An antibody Fv against a gp18 domain protein from Pelistega

A glutamate near the end of the target chain reaches toward the antibody, meeting a lysine in a salt bridge and a histidine in a hydrogen bond. The target is the cyanophage baseplate Pam3 plug gp18 domain-containing protein from Pelistega, or possibly one domain of it. All structures and effects on binding here are computed estimates, untested by experiment.

Target sequence: MYLVPILVGVSYQEQVLDFEGMKIRITLKYNSVCRFWTMDVFEIRSKQMLAQGLSLVCGIPLLNRTLQSFEMFVSDESGENLDPIELSDLGSRNLLFIDLKERL

Starting antibody: VH: DVQLKQSGPGLVQPSQSLSITCTVSGFSLTDYFVHWVRQSPGKGLEWLGVISREGETKYNAAFISRLTISKDNSKSQVFFKMNSLQANDTGIYYCGRKFAPSGLAYWGQGTSVTVSS VL: DIQMTQTTSSLSASLGDRVTISCRASQDIDNYLNWYQQKPDGTVKLLIYYAAHLASGVPSRFSGSGSGTDYSLTISNLEQEDIATYFCQQNREYPYTFGGGTKLEIK

The predicted pose of the binder on its target:
Amino acid sequence: MYLVPILVGVSYQEQVLDFEGMKIRITLKYNSVCRFWTMDVFEIRSKQMLAQGLSLVCGIPLLNRTLQSFEMFVSDESGENLDPIELSDLGSRNLLFIDLKERL
Amino acid sequence: DVQLKQSGPGLVQPSQSLSITCTVSGFSLTDYFVHWVRQSPGKGLEWLGVISREGETKYNAAFISRLTISKDNSKSQVFFKMNSLQANDTGIYYCGRKFAPSGLAYWGQGTSVTVSS
Amino acid sequence: DIQMTQTTSSLSASLGDRVTISCRASQDIDNYLNWYQQKPDGTVKLLIYYAAHLASGVPSRFSGSGSGTDYSLTISNLEQEDIATYFCQQNREYPYTFGGGTKLEIK
């Protein structure tokens, strides 16, 4: 399991992760009007958009239903299972993780 | 709301079989693995095995000769069967599902099993 | 198989206390370590996942720490409802394995 590094308080940020032989570009965007975060996920080597405009919600697996071997999830470190709704939430109270899907 | 509800007989004669049904709600068995764990006075908590989304199984080597896990996706049911029970198999048997990252976040209420002497 | 050891089998403390429960793995488990609470009625609840992260609905007085082979669960401001047995568990590899448990009682 890998913690995605996030710049707290930055409304637009993009990074490339090397994860399990994949190069994954993650784009995070904050919508200040509606108070939610979205994520784009692009696999660089296959040139495949895996998610676009995906709302970050806490407590469920993200990208679980793709054909990719990985999934992502958003935690709430307060234990209240609250979504990231403030600019400062993502990277602090809410963390973003990437891990391999459960397999035998 | 994710729930796992267990049924099955709690009193078993020596050398007989244990059957437990885990009925799930709030999720599909085509999306998640279901794990089985027991707790006994002699050995504490033991992981027994798992059934995958595709219906493939993996068993703890200590139980593989007498344990069968199966499921019916359309009924949202997972079936646990263990043969040749002995007194040291007395304990509480649980089905469980992981939350996405690692831990078994969702547990059945448990099935108390007594193997009478 | 990875063996998980909780050297303290029972622990007695007072309301409001801070208690720490230790867990050791027989090999590096790379923070794939979970903590569970089992109430006297047999109900099991995930408290901490991936060594340090609170599960949903778990009060912030619970915390996890550690890395490699050595891990700890801390309960601050102990409450009556915390009477339970606490188990660590590794999910680094199959078979998943549990510690022997630490039974917590309130004086």
């Amino acid at each position: 399991m890998y913690l995605v590094p996030i710049l707290v308080g930055v409304s637009y940020q993009e990074q490339v992760l090397d994860f399990e032989g994949m190069k994954i570009r993650i784009t995070l965007k904050y919508n200040s009007v509606c108070r939610f975060w979205t994520m784009d996920v692009f696999e660089i080597r296959s040139k495949q958009m895996l998610a676009q405009g995906l709302s970050l919600v806490c407590g469920i697996p993200l990208l679980n239903r793709t054909l990719q071997s990985f999934e992502m999830f958003v935690s709430d470190e307060s234990g209240e299972n609250l979504d990231p709704i403030e600019l400062s939430d993502l990277g602090s109270r809410n963390l973003l993780f990437i891990d391999l899907k459960e397999r035998l | 709301d994710v729930q796992l509800k267990q049924s099955g007989p709690g009193l078993v004669q020596p050398s007989q079989s244990l059957s437990i049904t885990c009925t799930v709600s709030g999720f599909s068995l085509t999306d998640y693995f279901v794990h089985w764990v027991r707790q006994s006075p002699g050995k504490g908590l033991e992981w027994l095995g798992v059934i995958s989304r595709e219906g493939e199984t993996k068993y703890n080597a200590a139980f593989i000769s007498r344990l069968t896990i199966s499921k019916d996706n359309s009924k949202s049911q997972v079936f646990f069967k263990m043969n040749s029970l002995q007194a040291n198999d007395t304990g509480i048997y649980y089905c469980g599902r992981k939350f996405a990252p690692s831990g078994l976040a969702y547990w059945g209420q448990g099935t108390s099993v007594t193997v009478s002497s | 198989d990875i063996q998980m050891t909780q050297t303290t089998s029972s622990l007695s403390a007072s309301l409001g206390d801070r208690v720490t429960i230790s867990c050791r793995a027989s090999q590096d488990i790379d923070n794939y370590l979970n903590w569970y609470q089992q109430k006297p009625d047999g109900t099991v609840k995930l408290l901490i996942y991936y060594a340090a992260h609170l599960a949903s609905g778990v009060p912030s007085r619970f915390s996890g720490s550690g890395s490699g082979t050595d891990y700890s669960l801390t309960i601050s401001n102990l409450e009556q409802e915390d009477i339970a047995t606490y188990f660590c568990q590794q999910n680094r590899e199959y078979p998943y394995t549990f510690g022997g448990g630490t039974k917590l009682e309130i004086k």

Numbering is sequential along each chain. H: and L: mark the antibody's heavy and light chains, and unprefixed residues belong to the target. The glutamate is E102, held by H:K98 and H:H35. Nearby, H:F33 lies against E102, R103 and L104, while H:F99, H:P101 and L:Y49 surround F73. Each mutant is made from the best design so far and compared with it.

1. Q: Characterise the effect of H:F33H with L:Y94L on binding. A: Strongly unfavourable: predicted binding suffers greatly. Originally, H:F33 in CDR-H1 covers E102 to L104, and L:Y94 in CDR-L3 rests on L104. The mutant has no reliable pose, so its contacts are unknown. A smaller, more polar ring and a leucine may cover this tail less well.

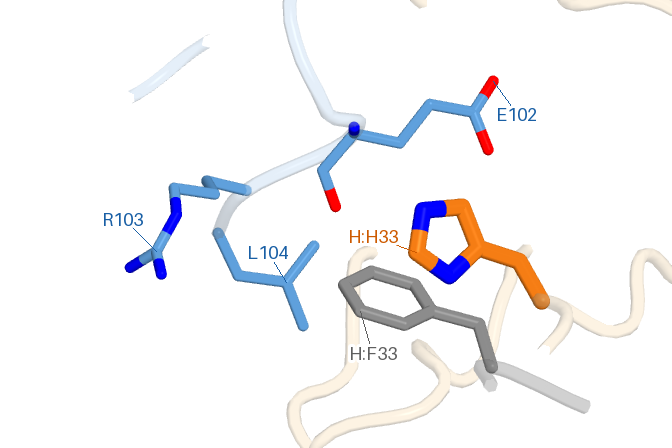
H:F33H beside target E102, R103 and L104, with the old side chain gray, the new one orange and target residues blue. Dashes in these pictures mark polar contacts in a single prediction; a bond that most other predictions lack is treated as absent in the text.

2. Q: Is binding preserved, improved or reduced following H:F33V with H:A100S? A: Reduced, the prediction says. Valine lacks the broad ring that meets the target's tail, and serine adds a hydroxyl where the CDR-H3 alanine only grazes E71. The mutant cannot be placed with confidence, and either replacement could be responsible.

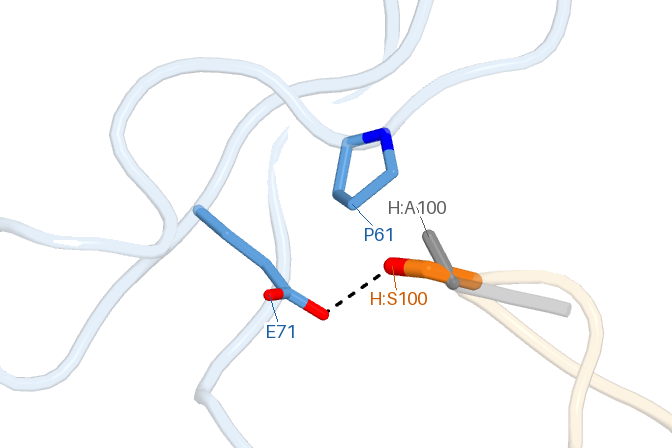
H:A100S with target P61 and E71.

3. Q: I would be grateful to learn whether H:K58M with L:Y49I is expected to keep, gain or lose binding. A: Likely to keep it. Methionine in CDR-H2 settles against L104, which lysine merely brushes, and isoleucine takes over the framework tyrosine's contact with F73. Both suit nonpolar partners. Elsewhere, contacts form with I60, G79 and N81, while H:P101 leaves M1. With no net advantage, the starting design stays.

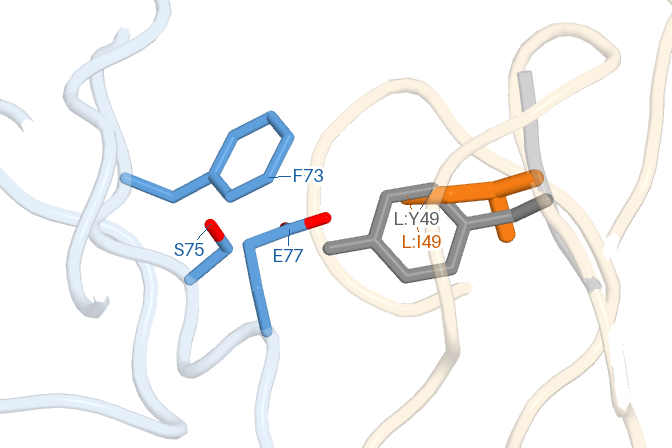
L:Y49I with target F73, S75 and E77.

4. Q: Predict the consequence of H:F33G with H:A100V for target engagement. A: Probably much weaker engagement. Glycine removes the whole side chain facing E102 to L104, and valine adds branched bulk near E71. Lost packing and crowding are both plausible, but no dependable pose emerges to distinguish them.

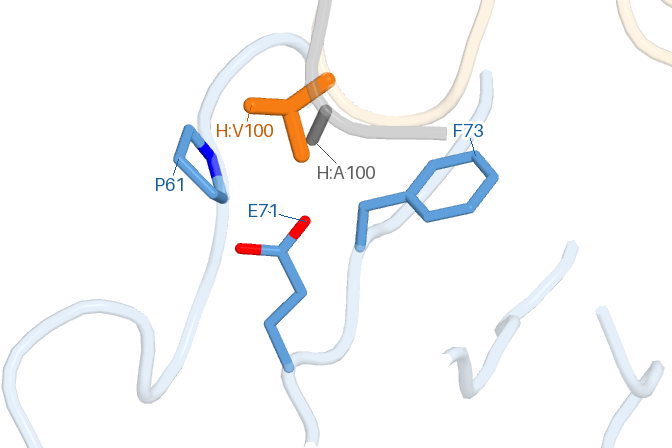
H:A100V, laid onto the earlier design's pose, with target P61, E71 and F73.

5. Q: If H:F33H and H:A100G went into the binder, would the complex be more or less stable? A: Much less stable, as modelled. Histidine again replaces the phenyl ring on the tail, while glycine removes the methyl near E71 and may loosen CDR-H3. The pose is uncertain. Sharing H:F33H with mutant 1 casts suspicion on that replacement without isolating it.

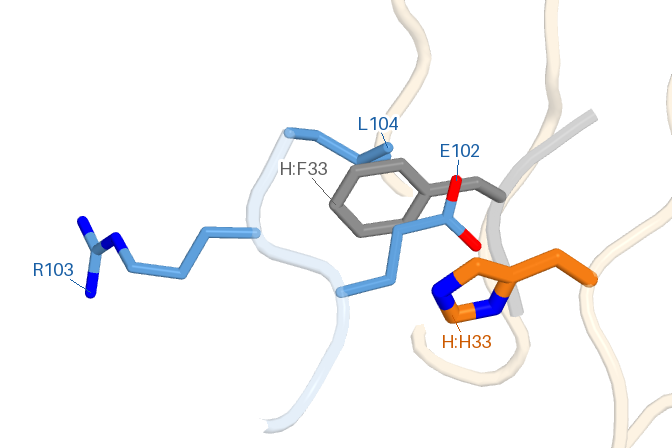
H:F33H with target E102, R103 and L104.

6. Q: Characterise the effect of H:D31P with L:Y96I on binding. A: Strongly unfavourable: binding is expected to fall sharply. H:D31 in CDR-H1 forms a salt bridge with R65, and L:Y96 in CDR-L3 lightly touches E102. No trustworthy pose remains. Proline removes the charge and constrains the backbone, while isoleucine may alter the packing between the antibody chains.

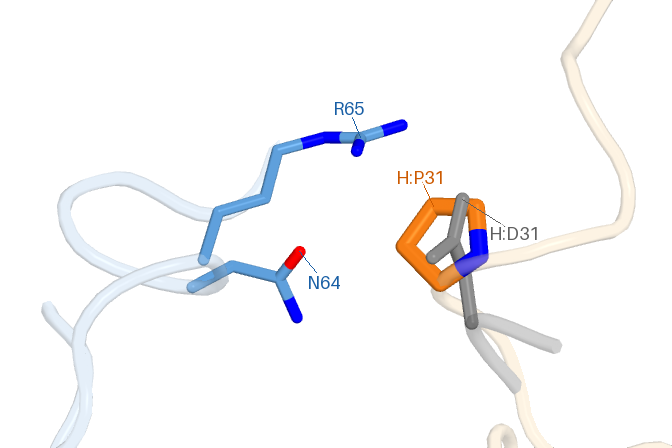
H:D31P with target N64 and R65.

7. Q: Is binding preserved, improved or reduced following H:D31I with L:Y50F? A: Preserved, by prediction. Isoleucine trades the salt bridge for packing against R65. Phenylalanine in CDR-L2 still lies on M1 but lacks the hydroxyl that bonds to its backbone. Neither polar contact seems essential, so charge loss alone is unlikely to explain mutant 6. Neither replacement is kept.

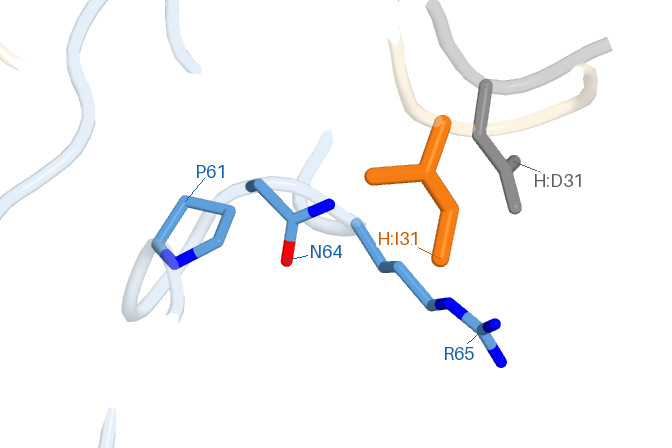
H:D31I with target P61, N64 and R65.

8. Q: Should the mutant with H:F33I and L:Y32L be expected to keep, gain or lose binding? A: Likely to lose a great deal. Isoleucine is nonpolar but lacks the flat face that H:F33 offers the tail. Leucine in CDR-L1 cannot reproduce the tyrosine's hydrogen bond to the M1 backbone. Either loss may matter, and the mutant's placement is too doubtful to read.

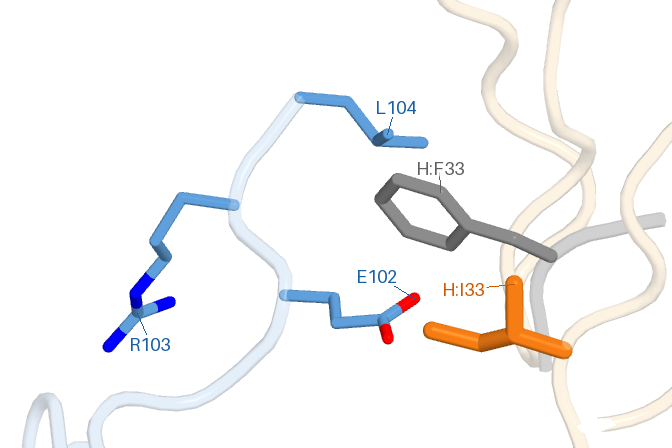
H:F33I with target E102, R103 and L104.

9. Q: Predict the consequence of H:F33Y with H:P101L for target engagement. A: Probably weaker engagement. Tyrosine retains the ring at the tail but adds a hydroxyl. Leucine replaces a compact CDR-H3 proline that sits against M1 and F73. Either could demand more room than is available, though no reliable pose confirms this.

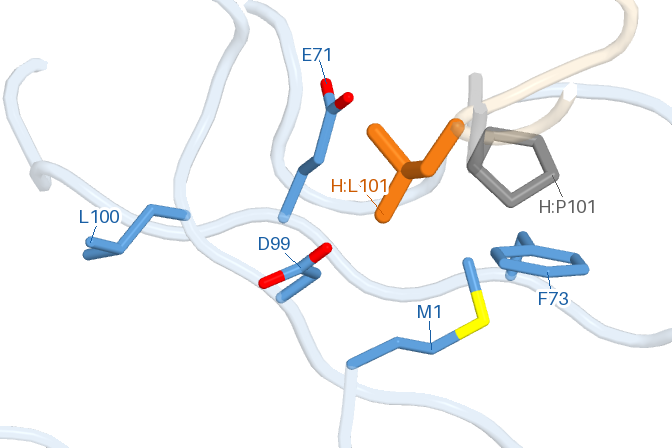
H:P101L with target M1, E71, F73, D99 and L100.

10. Q: If H:V50L and L:Y49E went into the binder, would the complex be more or less stable? A: Less stable, according to the model. Leucine in CDR-H2 only skims L104, as valine does. Glutamate loses the tyrosine's hold on F73, and a charge is probably a poor match for that ring. New contacts, H:E56 with L104 and L:Y94 with the R103 backbone, do not compensate.

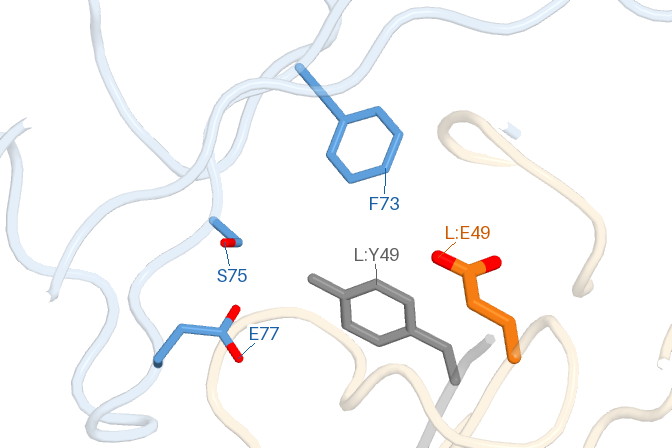
L:Y49E with target F73, S75 and E77.

11. Q: Characterise the effect of H:D31Y with H:K58N on binding. A: Neutral: predicted binding is about the same. Tyrosine lies against R65 in place of the salt bridge, again suggesting that packing can substitute for charge. Asparagine, like lysine, hardly reaches L104, and L:V58 gains a backbone hydrogen bond with G79. The starting design remains the best design so far.

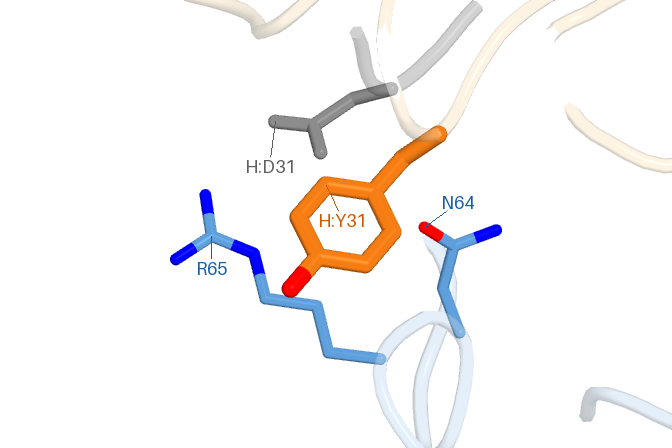
H:D31Y with target N64 and R65.

12. Q: Is binding preserved, improved or reduced following H:Y32F with H:P101G? A: Improved, in the prediction. Phenylalanine in CDR-H1 keeps the tyrosine's contact with P61. Glycine gives up proline's packing on M1 and F73, but its backbone hydrogen-bonds to E71. Proline has no amide hydrogen to donate, which offers a plausible explanation, although the two replacements are not separated. Both carry forward.

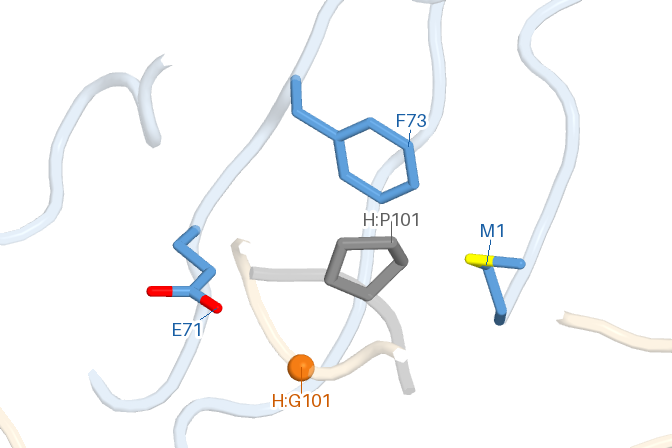
H:P101G with target M1, E71 and F73.

13. Q: I would be grateful to learn whether H:S102L with L:S56G is expected to keep, gain or lose binding. A: Likely to gain it. The CDR-H3 serine has no lasting target contact, whereas leucine reaches M1 and F73, the nonpolar pair that proline vacated. Glycine in CDR-L2 exchanges packing on N81 for glancing contact with G79 and N81, and L:Y50 loses its hydrogen bond to M1. The added packing may outweigh these losses. Both replacements are kept.

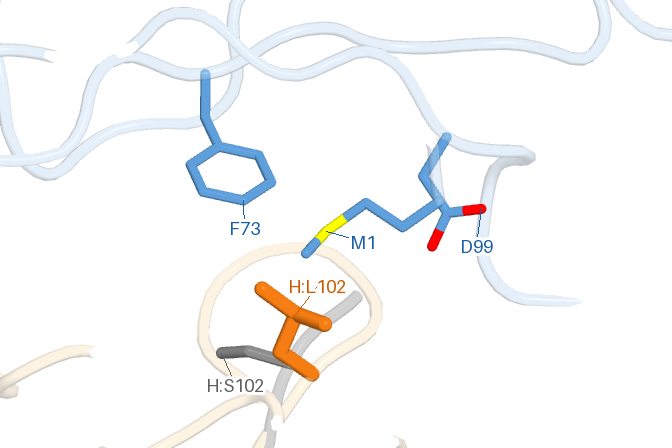
H:S102L with target M1, F73 and D99.

14. Q: Predict the consequence of H:G101L with L:G56S for target engagement. A: Probably weaker engagement. Leucine presses against M1, E71, F73 and D99, but the backbone bond to E71 disappears. H:F99 also leaves F73 and H:L102 leaves M1, suggesting that the bulk displaces its neighbours. The restored serine regains N81, and other contacts form with M1, E102 and L104, yet the pair is not retained.

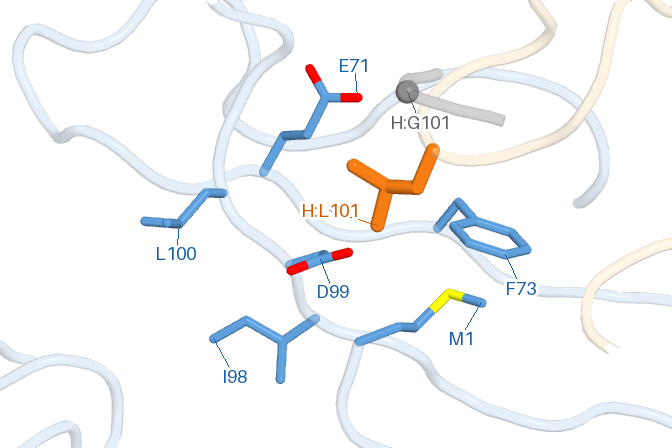
H:G101L with target M1, E71, F73, I98, D99 and L100.

15. Q: If L:Y49N went into the binder, would the complex be more or less stable? A: Predicted to be less stable. Asparagine makes no steady contact where tyrosine rests on F73, and this lone replacement accounts for the result. Since isoleucine keeps the contact and glutamate loses it, the position appears to need nonpolar surface, though not necessarily a ring.

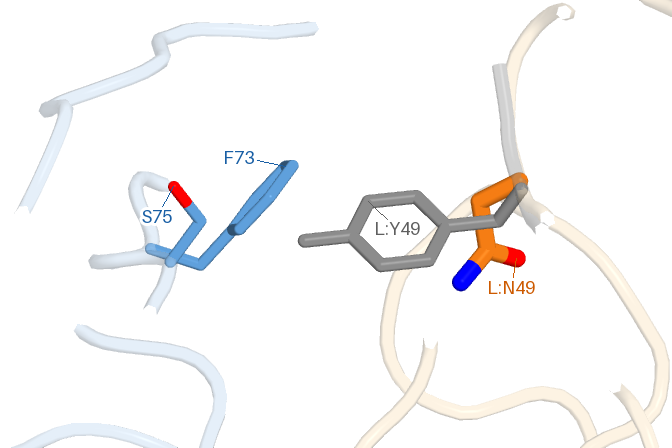
L:Y49N with target F73 and S75.

16. Q: Characterise the effect of H:G101S on binding. A: Favourable: modelled binding improves. Serine preserves glycine's backbone bond to E71, adds side-chain hydrogen bonds to E71 and the L100 backbone, and touches E102. The credit belongs to this replacement alone. A small hydroxyl seems to satisfy these polar partners without the crowding inferred for leucine. This mutant becomes the best design so far.

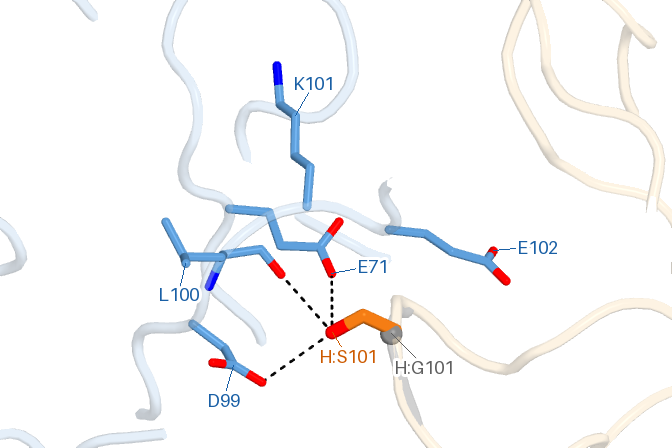
H:G101S with target E71, D99, L100, K101 and E102.

17. Q: Is binding preserved, improved or reduced following H:F33A with H:R53E? A: Greatly reduced, the model suggests. Alanine loses the ring's contact with E102 to L104. H:R53 in CDR-H2 by now hydrogen-bonds to the side chain and backbone of N64, and the shorter, oppositely charged glutamate finds no stable partner. L:Y49 also slips off F73. Contacts gained by H:K58, H:A100 and L:Y94 do not make up the difference.

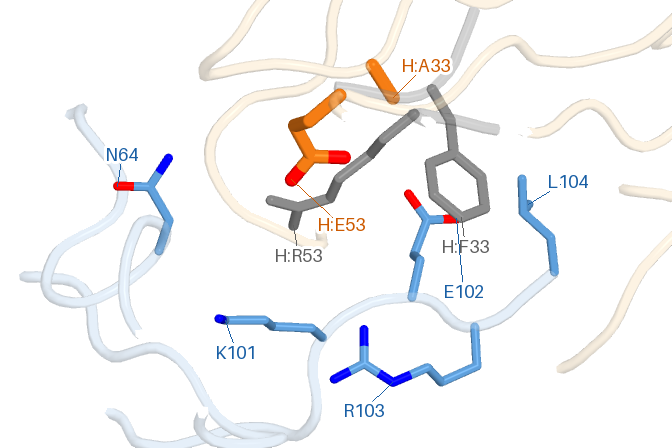
H:F33A and H:R53E with target N64, K101, E102, R103 and L104.

18. Q: Would you expect H:F32Y with L:L54P to keep, gain or lose binding? A: Likely to gain it. The restored tyrosine sits on P61 just as phenylalanine does. Proline in CDR-L2 keeps leucine's contact with G79 and adds E77, perhaps by fitting this target loop more closely. L:Y94 also gains a hydrogen bond to the R103 backbone. Both replacements are kept, and their shares of the gain are unresolved.

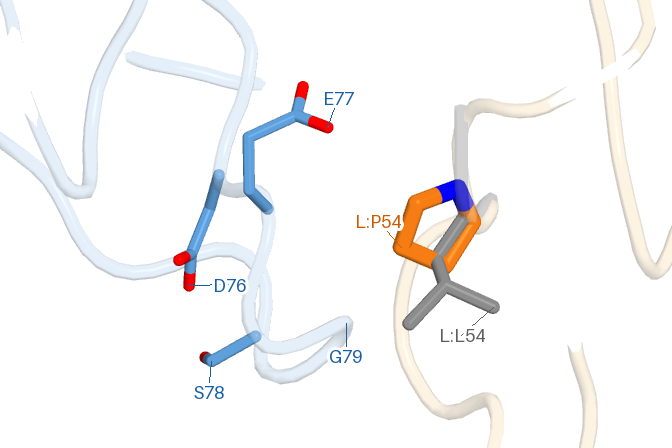
L:L54P with target D76, E77, S78 and G79.

Mutant 18 is the best design overall, with a confidently modelled interface and predicted binding far better than at the start. Its net replacements are H:P101S, H:S102L, L:L54P and L:S56G.

Final antibody: VH: DVQLKQSGPGLVQPSQSLSITCTVSGFSLTDYFVHWVRQSPGKGLEWLGVISREGETKYNAAFISRLTISKDNSKSQVFFKMNSLQANDTGIYYCGRKFASLGLAYWGQGTSVTVSS VL: DIQMTQTTSSLSASLGDRVTISCRASQDIDNYLNWYQQKPDGTVKLLIYYAAHPAGGVPSRFSGSGSGTDYSLTISNLEQEDIATYFCQQNREYPYTFGGGTKLEIK

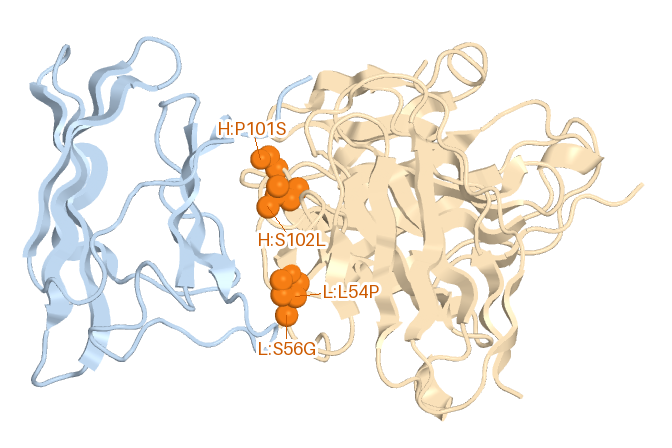
The final complex, with the target pale blue, the binder pale orange and side chains that differ from the start as orange spheres.

At the target's tail, the predictions favour retaining H:F33 across E102 to L104. Every mutant that replaces it fares worse, although each carries a second replacement. H:K98 and H:H35 supply polar partners for E102, but neither is varied.

Around M1 and F73, the predictions favour nonpolar packing from H:F99, H:L102 and L:Y49, with a small hydrogen-bond donor at H:101 for E71 and the L100 backbone. At the edges, the preferred design has an aromatic ring at H:32 on P61, H:R53 bonding to N64, and L:P54 against E77 and G79. R65 appears to accept either charge pairing or packing from H:31.

The predictions argue against asparagine or glutamate at L:49 and, from paired replacements only, against leucine at H:101, proline at H:31 and glutamate at H:53.